Researcher: We have a nanobody and a target, a PPOX class F420-dependent oxidoreductase from an Actinomycetota bacterium, possibly just one domain of it. Numbering simply counts along each chain.
Target sequence: MKHIDEPGAVAAIENARCISLTTFKKDRTAVSTPIWFNILDGKIVVTTEAEAWKTKRIANNPQVQFATCSLRGKVTGPTFHATARVLPATELPRVMAAKKRRYFTARLIQLMPSKRDQVAIEITPVR
Starting nanobody: QVQLVESGGGLVQPGRSLRLSCAASGYSIFGDSAAWYRQAPGKQRELVASINGFGVTTYADSVKGRFTISRDNGKNTVYLQMNSLKPEDTAVYYCNVDYGEYWGQGTQVTVSS

Folding the sequences together gives this model.
């Protein structure tokens, strides 16, 4: 297990384009999916669909893991333990704006958002 | 409460095409991965194609250039376009989402002269 306070950890995350977010089923099976992210107020934030299974898994078990990854989902750095929280709907516009700013230059591969309802999820590394 | 409804299978002659569909309900497939697997009688289930939340695709070597996985955001549906079908493609095809969590019931594809 790596801690966010280790030298170079924050810089590696800030320089990565995506993370592999691991959420857990009720039987503790791990499910890892690559996802776009931003860092806002020192915390990792992601958006996904309100009805996505990762959202439901987080509501059931807020313990998550993440690592930087390739677009294929291949992990490229150490795994961090974290907790996740679905943010109030009032936070979504701010997180979506940050996502658009960071990923705008790759527009063709970032034709997001879906017409489906989105949520923002805050990910706080465990120290 | 997740349902996957597969359709589009059937009997076709070699060289023809089929398009499989997997419509999901009670669950959004966007932001997650989806895949098609197949299983012929007496063989292990094998991955045919996958698409992840960024739209990155992967194909088994035996189907590259002939099959295309895609999805439709508005319809919550994953597709498999199967061109230039061969007798070796005969199998039950299964839709899978959430890295193995949910499976459809399967749709039979039979390629025979």
What does the site look like?

Modeller: It is mixed. The target offers a greasy patch (C18, P34, I35, W36, L71), an exposed tryptophan (W53), basic residues (K25, K54, R57, R72, R116) and an acid, E49. In the starting pose, the binder's F54 in CDR2 covers the greasy patch, while V2, Y27 and Y102 pack on W53. D32, D98 and E101 form salt bridges with K54, R57 and K25. Nothing here has been measured at the bench: the structures and the binding outcomes are all computed.

Researcher: The starting design is the current lead. The first mutant is S28D/I29L/V56G/Y99D. In CDR1, S28 hydrogen-bonds to target E49 and I29 has no steady contact. In CDR2, V56 packs on L71 and R72; in CDR3, Y99 packs on V31, S32 and T33. Does binding rise?

Modeller: No, it is predicted to fall, so the lead stands. The model can't place the new side chains reliably. D28 would put a negative charge beside E49, which may hurt, but four swaps together can't be separated.

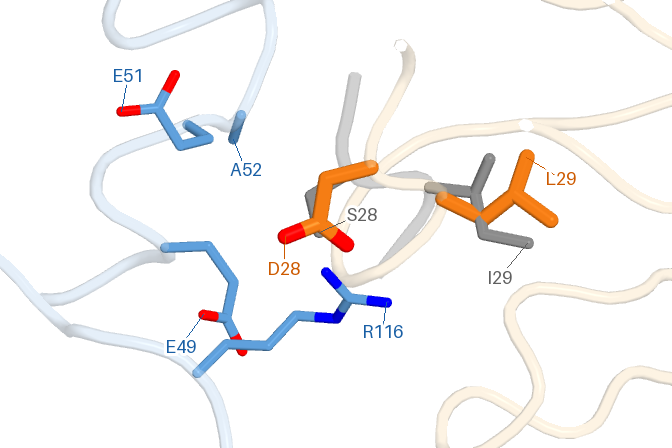
S28D and I29L near target residues E49, E51, A52 and R116, with the old side chains gray, the new ones orange and the target's residues blue. The close-ups each come from a single predicted structure, whose polar contacts are dashed; the text follows the consensus of the predictions, so the two can differ.

Researcher: Now a single swap in CDR1, D32N. D32 forms a salt bridge with target K54. Is the mutant a stronger binder than the current lead?

Modeller: No, weaker, by prediction, and the lead is unchanged. Asparagine is similar in size but uncharged, so it can't keep the salt bridge. That may contribute, though without a dependable pose I can't say what N32 does instead.

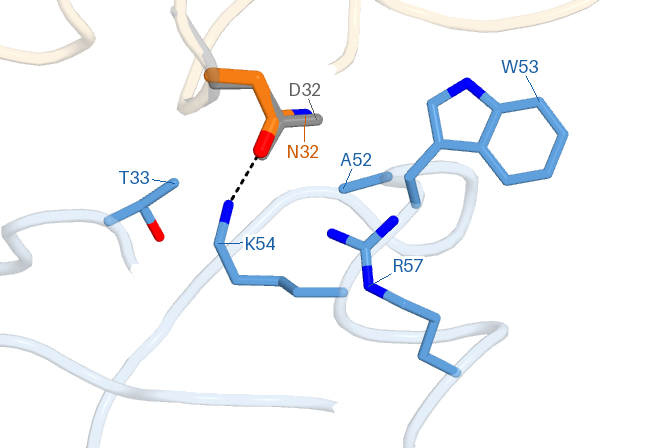
D32N beside target residues T33, A52, W53, K54 and R57.

Researcher: Next, G26P/S28V/F54G. G26, in CDR1, only grazes W53 and K56. S28 has its hydrogen bond to E49, and F54 covers C18, P34, I35, W36 and L71. How is the favourability of binding affected?

Modeller: It goes down, and the predicted loss is large. The lead stays put. No trustworthy pose comes back. Glycine has no side chain to cover the greasy patch, a likely factor, but the other two swaps may share the blame.

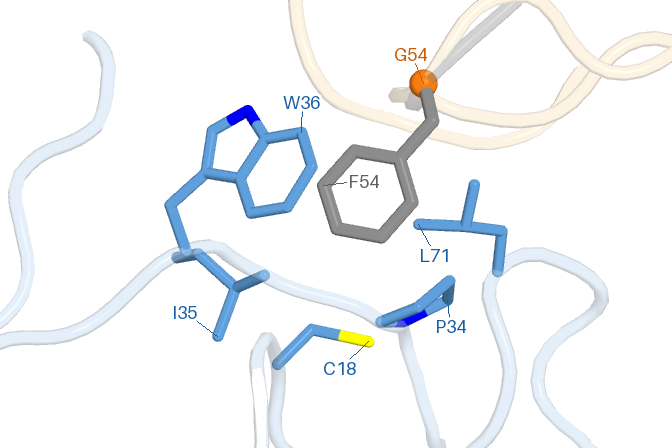
F54G laid onto the earlier design's pose, with target residues C18, P34, I35, W36 and L71.

Researcher: Then F30S/T57Y/E101W. F30 in CDR1 packs on E49, T57 in CDR2 makes a backbone hydrogen bond to R72, and E101 in CDR3 has its salt bridge with K25. Is this neutral as far as binding goes?

Modeller: No, it's predicted to be strongly detrimental, so nothing carries forward. The interface is no longer modelled with confidence. Tryptophan has no charge to offer K25, which plausibly matters, but the three swaps aren't isolated.

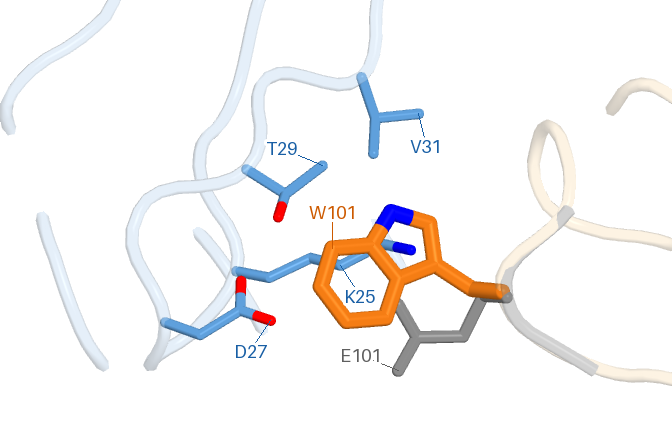
E101W laid onto the earlier design's pose, near target residues K25, D27, T29 and V31.

Researcher: Y27W/F30Y/F54L. Y27 packs on W53, F30 on E49, and F54 on the greasy patch. Does binding rise with these?

Modeller: Yes, the prediction is a plain rise, and all three swaps go into the current lead. W27, Y30 and L54 keep the contacts of the residues they replace, and D32 adds a side-chain hydrogen bond to the backbone of W53. Leucine is still greasy, which fits its patch. The contacts don't show which swap helps.

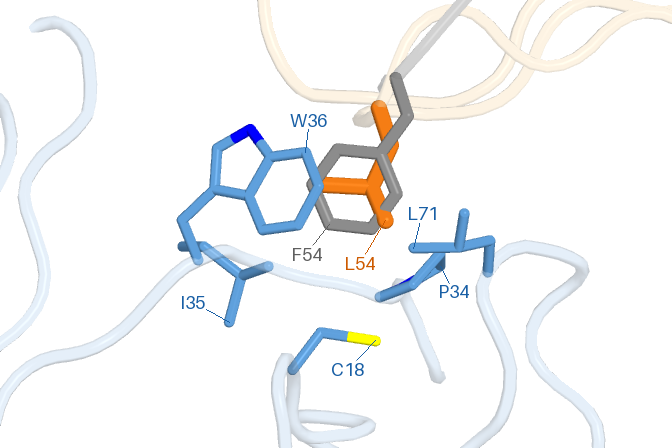
F54L against target residues C18, P34, I35, W36 and L71.

Researcher: With that lead, take G55L in CDR2. G55 has no steady contact with the target. Is the mutant a stronger binder?

Modeller: No, it is predicted to be equivalent, so G55 stays. L55 does pack on M112, and Y30 reaches T48. But D32 loses both its salt bridge with K54 and its bond to W53, and Y99 lets go of T33. Gains and losses may roughly cancel.

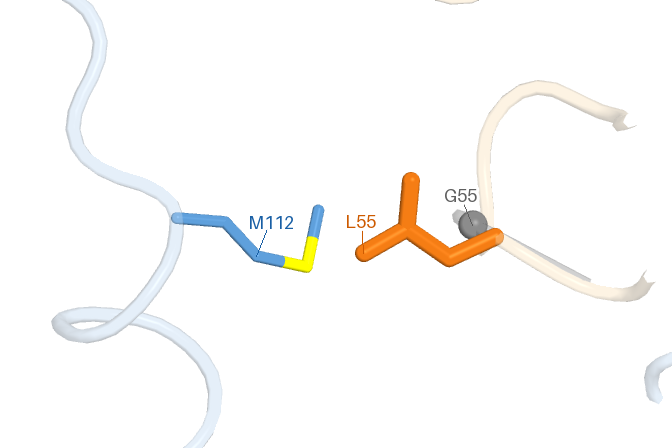
G55L beside target residue M112.

Researcher: N52L/D98M/Y99F. N52 in CDR2 packs on P34, and its side chain hydrogen-bonds to the backbone of L71. D98 in CDR3 packs on W53 and pairs with R57, and Y99 packs on V31, S32 and T33. What happens to the favourability of binding?

Modeller: It goes down, far down by prediction, and the lead holds. The new contacts can't be read with any confidence. Leucine can't hydrogen-bond through its side chain and methionine can't form a salt bridge, so polar pairings are probably lost. How much each costs is unknown.

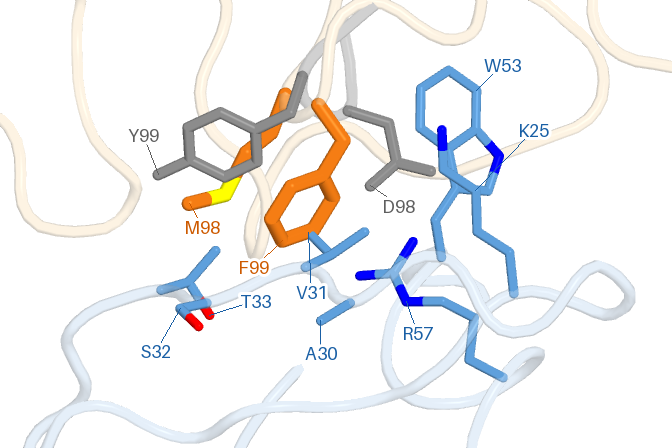
Y99F and D98M laid onto the earlier design's pose, near target residues K25, A30, V31, S32, T33, W53 and R57.

Researcher: S28K/T58Q/D98W. S28 now hydrogen-bonds to E49 and, backbone to backbone, to E51. T58 in CDR2 only brushes R72, and D98 still pairs with R57. Is it a neutral change?

Modeller: No, it's detrimental, again by a wide predicted margin. The lead is kept. The model finds no reliable arrangement. Tryptophan at 98 again leaves R57 without its acidic partner, a reasonable suspect, though not a proven one in a triple mutant.

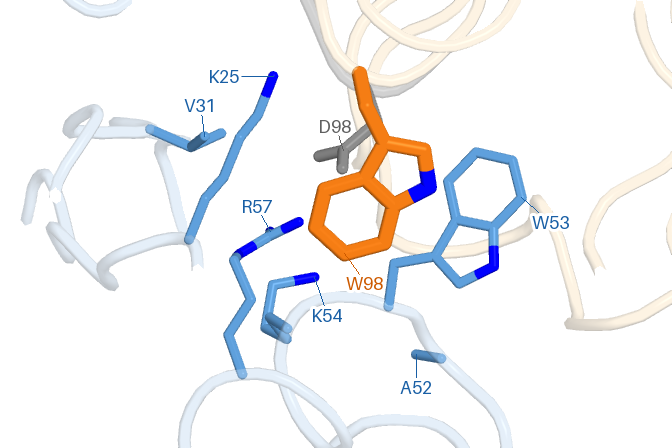
D98W laid onto the earlier design's pose, near target residues K25, V31, A52, W53, K54 and R57.

Researcher: N52F on its own, then. N52 still touches P34 and bonds to the backbone of L71. Does binding rise after the swap?

Modeller: No, it is predicted to fall sharply, and N52 remains. Here the loss belongs to one swap. Phenylalanine is bulkier and can't replace the side-chain hydrogen bond, which probably explains much of it, although the pose is too uncertain to show how.

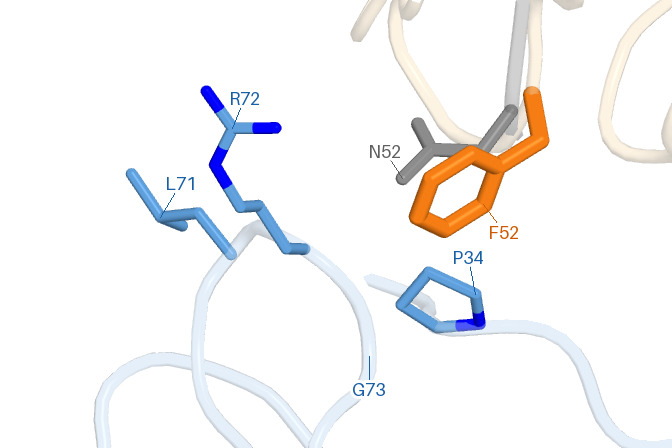
N52F laid onto the earlier design's pose, near target residues P34, L71, R72 and G73.

Researcher: L54F/V56F/Y99D/Y102S. The first restores the original F54. L54 covers the greasy patch, V56 packs on L71 and R72, Y99 on V31, S32 and T33, and Y102 on W53. Is this stronger than the current lead?

Modeller: Yes, plainly stronger by prediction, and all four swaps carry forward. F54 and F56 hold the same target residues as before, S102 stays against W53, and D99 merely grazes K25. Elsewhere Y30 reaches S114, N52 adds a bond to the backbone of R72, and G74's backbone bonds to R116, while D32 loses its bond to W53. Larger aromatic surface in CDR2 may help, but the credit can't be divided.

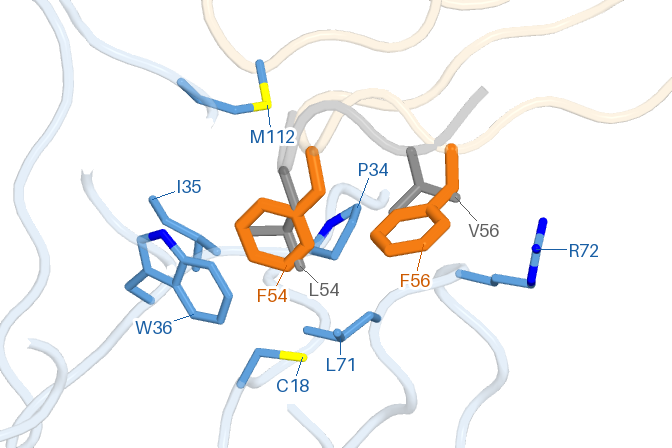
L54F and V56F near target residues C18, P34, I35, W36, L71, R72 and M112.

Researcher: S28Q/Y30E/G31S, all in CDR1. S28 bonds to E49, E51 and now R116. Y30 packs on E49 and S114, and G31 lightly touches T33 and K54. How does the favourability of binding respond?

Modeller: It goes down in the prediction, so the lead is unchanged. Q28 packs on R116, S31 bonds to T48 and E49, and D32 regains its bond to W53. Against that, W27 loses K56, G74 loses R116, and E30 sits near E49. Those two like charges should repel, a likely part of the penalty.

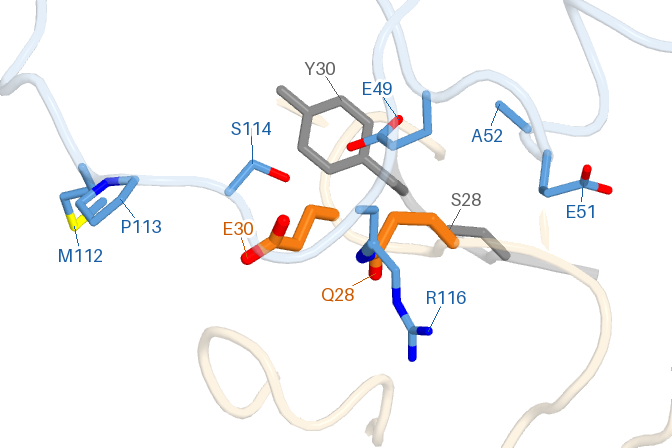
S28Q and Y30E near target residues E49, E51, A52, M112, P113, S114 and R116.

Researcher: Y30F/F56V/S102Y puts the starting residues back at three positions. Y30 packs on E49 and S114, F56 on L71 and R72, and S102 on W53. Is that neutral?

Modeller: No, it's detrimental by prediction, and the lead keeps Y30, F56 and S102. All three new residues still reach their old partners, except that F30 loses S114. Backbone bonds from S28 to E51 and from G74 to R116 also go, as does N52's bond to R72. Less polar reach at 30 and less bulk at 56 may both count.

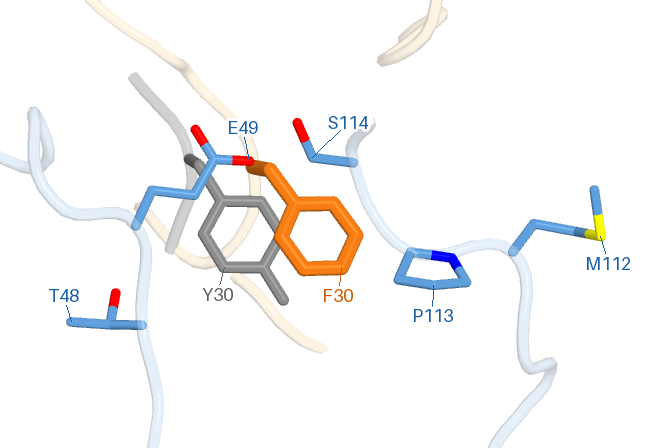
Y30F near target residues T48, E49, M112, P113 and S114.

Researcher: Back to position 32, with D32S alone. D32 still has its salt bridge with K54. Does binding rise?

Modeller: Yes, the predicted rise is large, and S32 joins the lead. It happens even though the salt bridge goes: S32 barely meets T33 and W53. Meanwhile Y30 gains T48 and M112, and N52 drops its bond to R72. So losing the charge can't by itself explain why D32N did poorly. Serine's smaller size may let CDR1 settle better, but the contacts don't fully account for the gain.

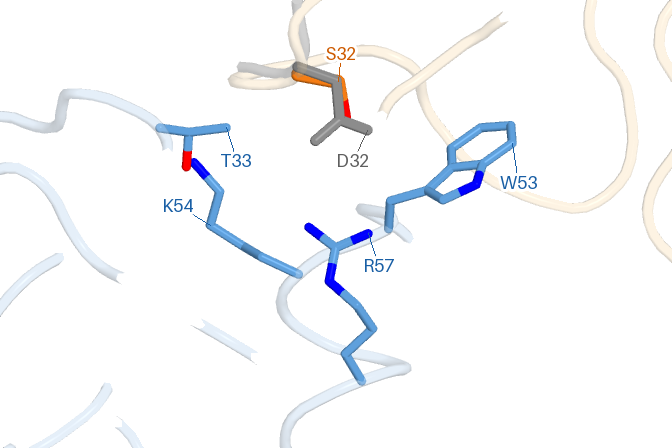
D32S near target residues T33, W53, K54 and R57.

Researcher: S33E, next door in CDR1. S33 hardly meets T33 of the target. Is the mutant a stronger binder?

Modeller: No, equivalent by prediction, and S33 is retained. E33 makes the same faint contact with T33, and E101 now packs on W53. The side chain has little to do with the target here, which probably explains the small effect.

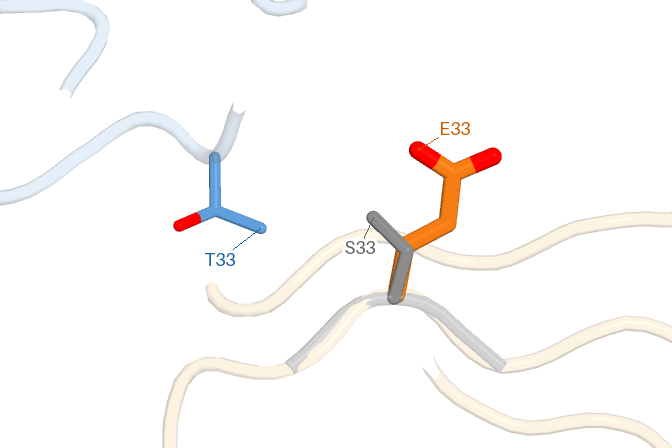
S33E beside target residue T33.

Researcher: S28D/S32G/F56Y/D99I. S28 bonds to E49 and, through its backbone, to E51 and W53. S32 lightly touches T33 and W53, F56 packs on L71 and R72, and D99's backbone bonds to K25. What does this do to the favourability of binding?

Modeller: It goes down, with a large predicted loss, and the lead stands. The placement of all four is unreliable. D28 would again bring an acid up to E49 and E51, so repulsion is a fair guess, but not an isolated cause.

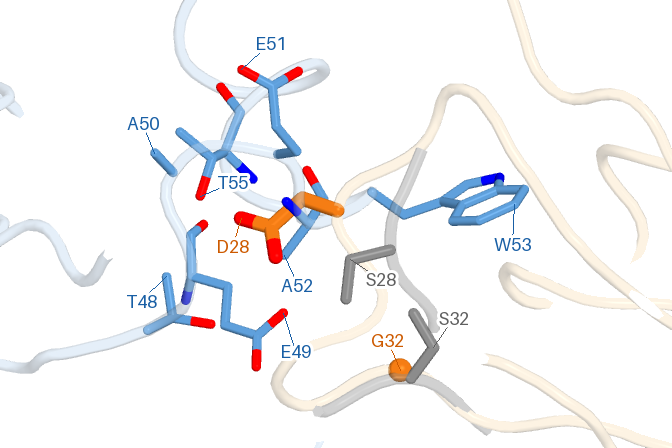
S28D and S32G laid onto the earlier design's pose, near target residues T48, E49, A50, E51, A52, W53 and T55.

Researcher: W27Y/I29L/Y30F/F56G. W27 packs on W53 and K56, and I29 grazes W53. Y30 packs on T48, E49, M112 and S114 and hydrogen-bonds to the backbone of M112. F56 packs on L71 and R72. Is this neutral for binding?

Modeller: No, it's predicted to be severely detrimental, so the lead doesn't move. The model loses its grip on the interface. Phenylalanine can't make tyrosine's side-chain hydrogen bond, and glycine removes F56's bulk. Either could matter, and the set doesn't tell us which.

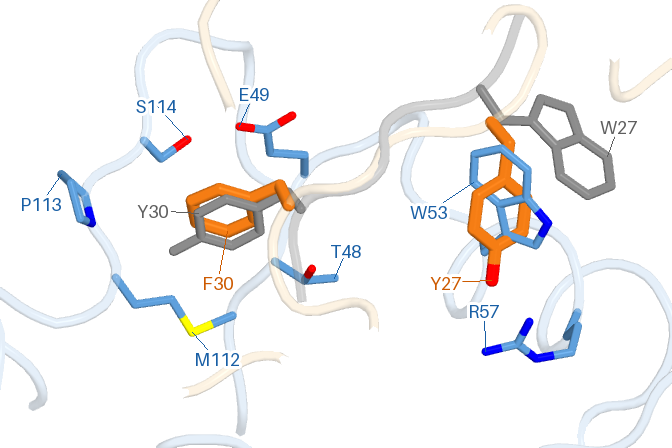
Y30F and W27Y laid onto the earlier design's pose, near target residues T48, E49, W53, R57, M112, P113 and S114.

Researcher: G31P/S32R/F54D/T57I. G31's backbone bonds to K54, S32 grazes T33 and W53, F54 covers the greasy patch plus M112, and T57 just reaches R72. Does binding rise?

Modeller: No, it is predicted to fall a long way, and the lead is kept. No believable pose emerges. A charged aspartate suits the greasy patch badly, the likeliest single problem, though three other swaps came with it.

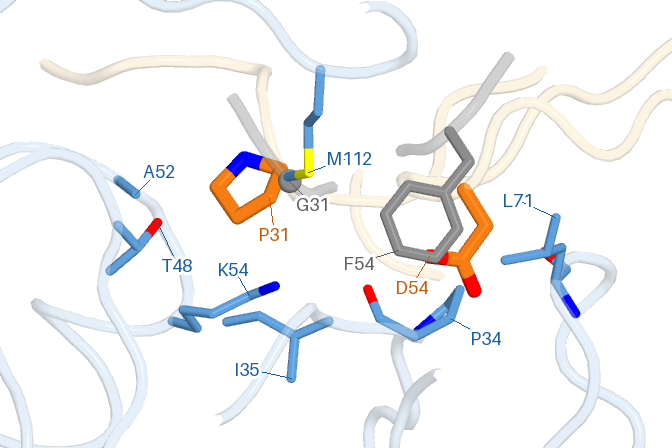
F54D and G31P laid onto the earlier design's pose, near target residues P34, I35, T48, A52, K54, L71 and M112.

Researcher: So which design is the overall best?

Modeller: The lead set by D32S. Relative to the start it carries Y27W/F30Y/D32S/V56F/Y99D/Y102S, and it is predicted to bind far better.
Best design: QVQLVESGGGLVQPGRSLRLSCAASGWSIYGSSAAWYRQAPGKQRELVASINGFGFTTYADSVKGRFTISRDNGKNTVYLQMNSLKPEDTAVYYCNVDDGESWGQGTQVTVSS

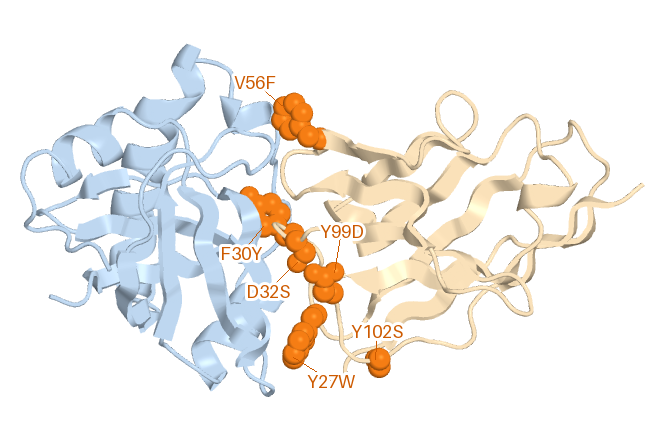
The whole complex, with the target pale blue, the binder pale orange and the side chains that differ from the start as orange spheres.

Researcher: What does this target want from a binder?

Modeller: The predictions favor a greasy CDR2 tip. F54 and L54 both cover C18, P34, I35, W36 and L71, while glycine and aspartate appear only in mutants that fail badly. F56 adds cover over L71 and R72. Between them, N52 should stay: N52F alone is costly, and its side chain bonds to the backbone of L71.

Researcher: And the other loops?

Modeller: In CDR1, W27 suits W53, and Y30 combines packing with a hydrogen bond to M112. Keep position 28 small and polar, since aspartate, valine, lysine and glutamine all sit in losing sets. Position 32 favors serine, over both aspartate and asparagine. In CDR3, D98 should keep its acid for R57. E101 may help with K25, on thinner evidence. D99 and S102 belong to the best design, but their own contributions are unproven, and Y99D also appears in the first losing set.

Researcher: What should be avoided?

Modeller: Acids facing E49, charge against the greasy patch, and uncharged replacements for D98. Positions 33 and 55 look tolerant, but the swaps tried there bring no predicted gain. Most of these lessons come from swaps made together, so only N52F, D32N, D32S, G55L and S33E speak for single positions.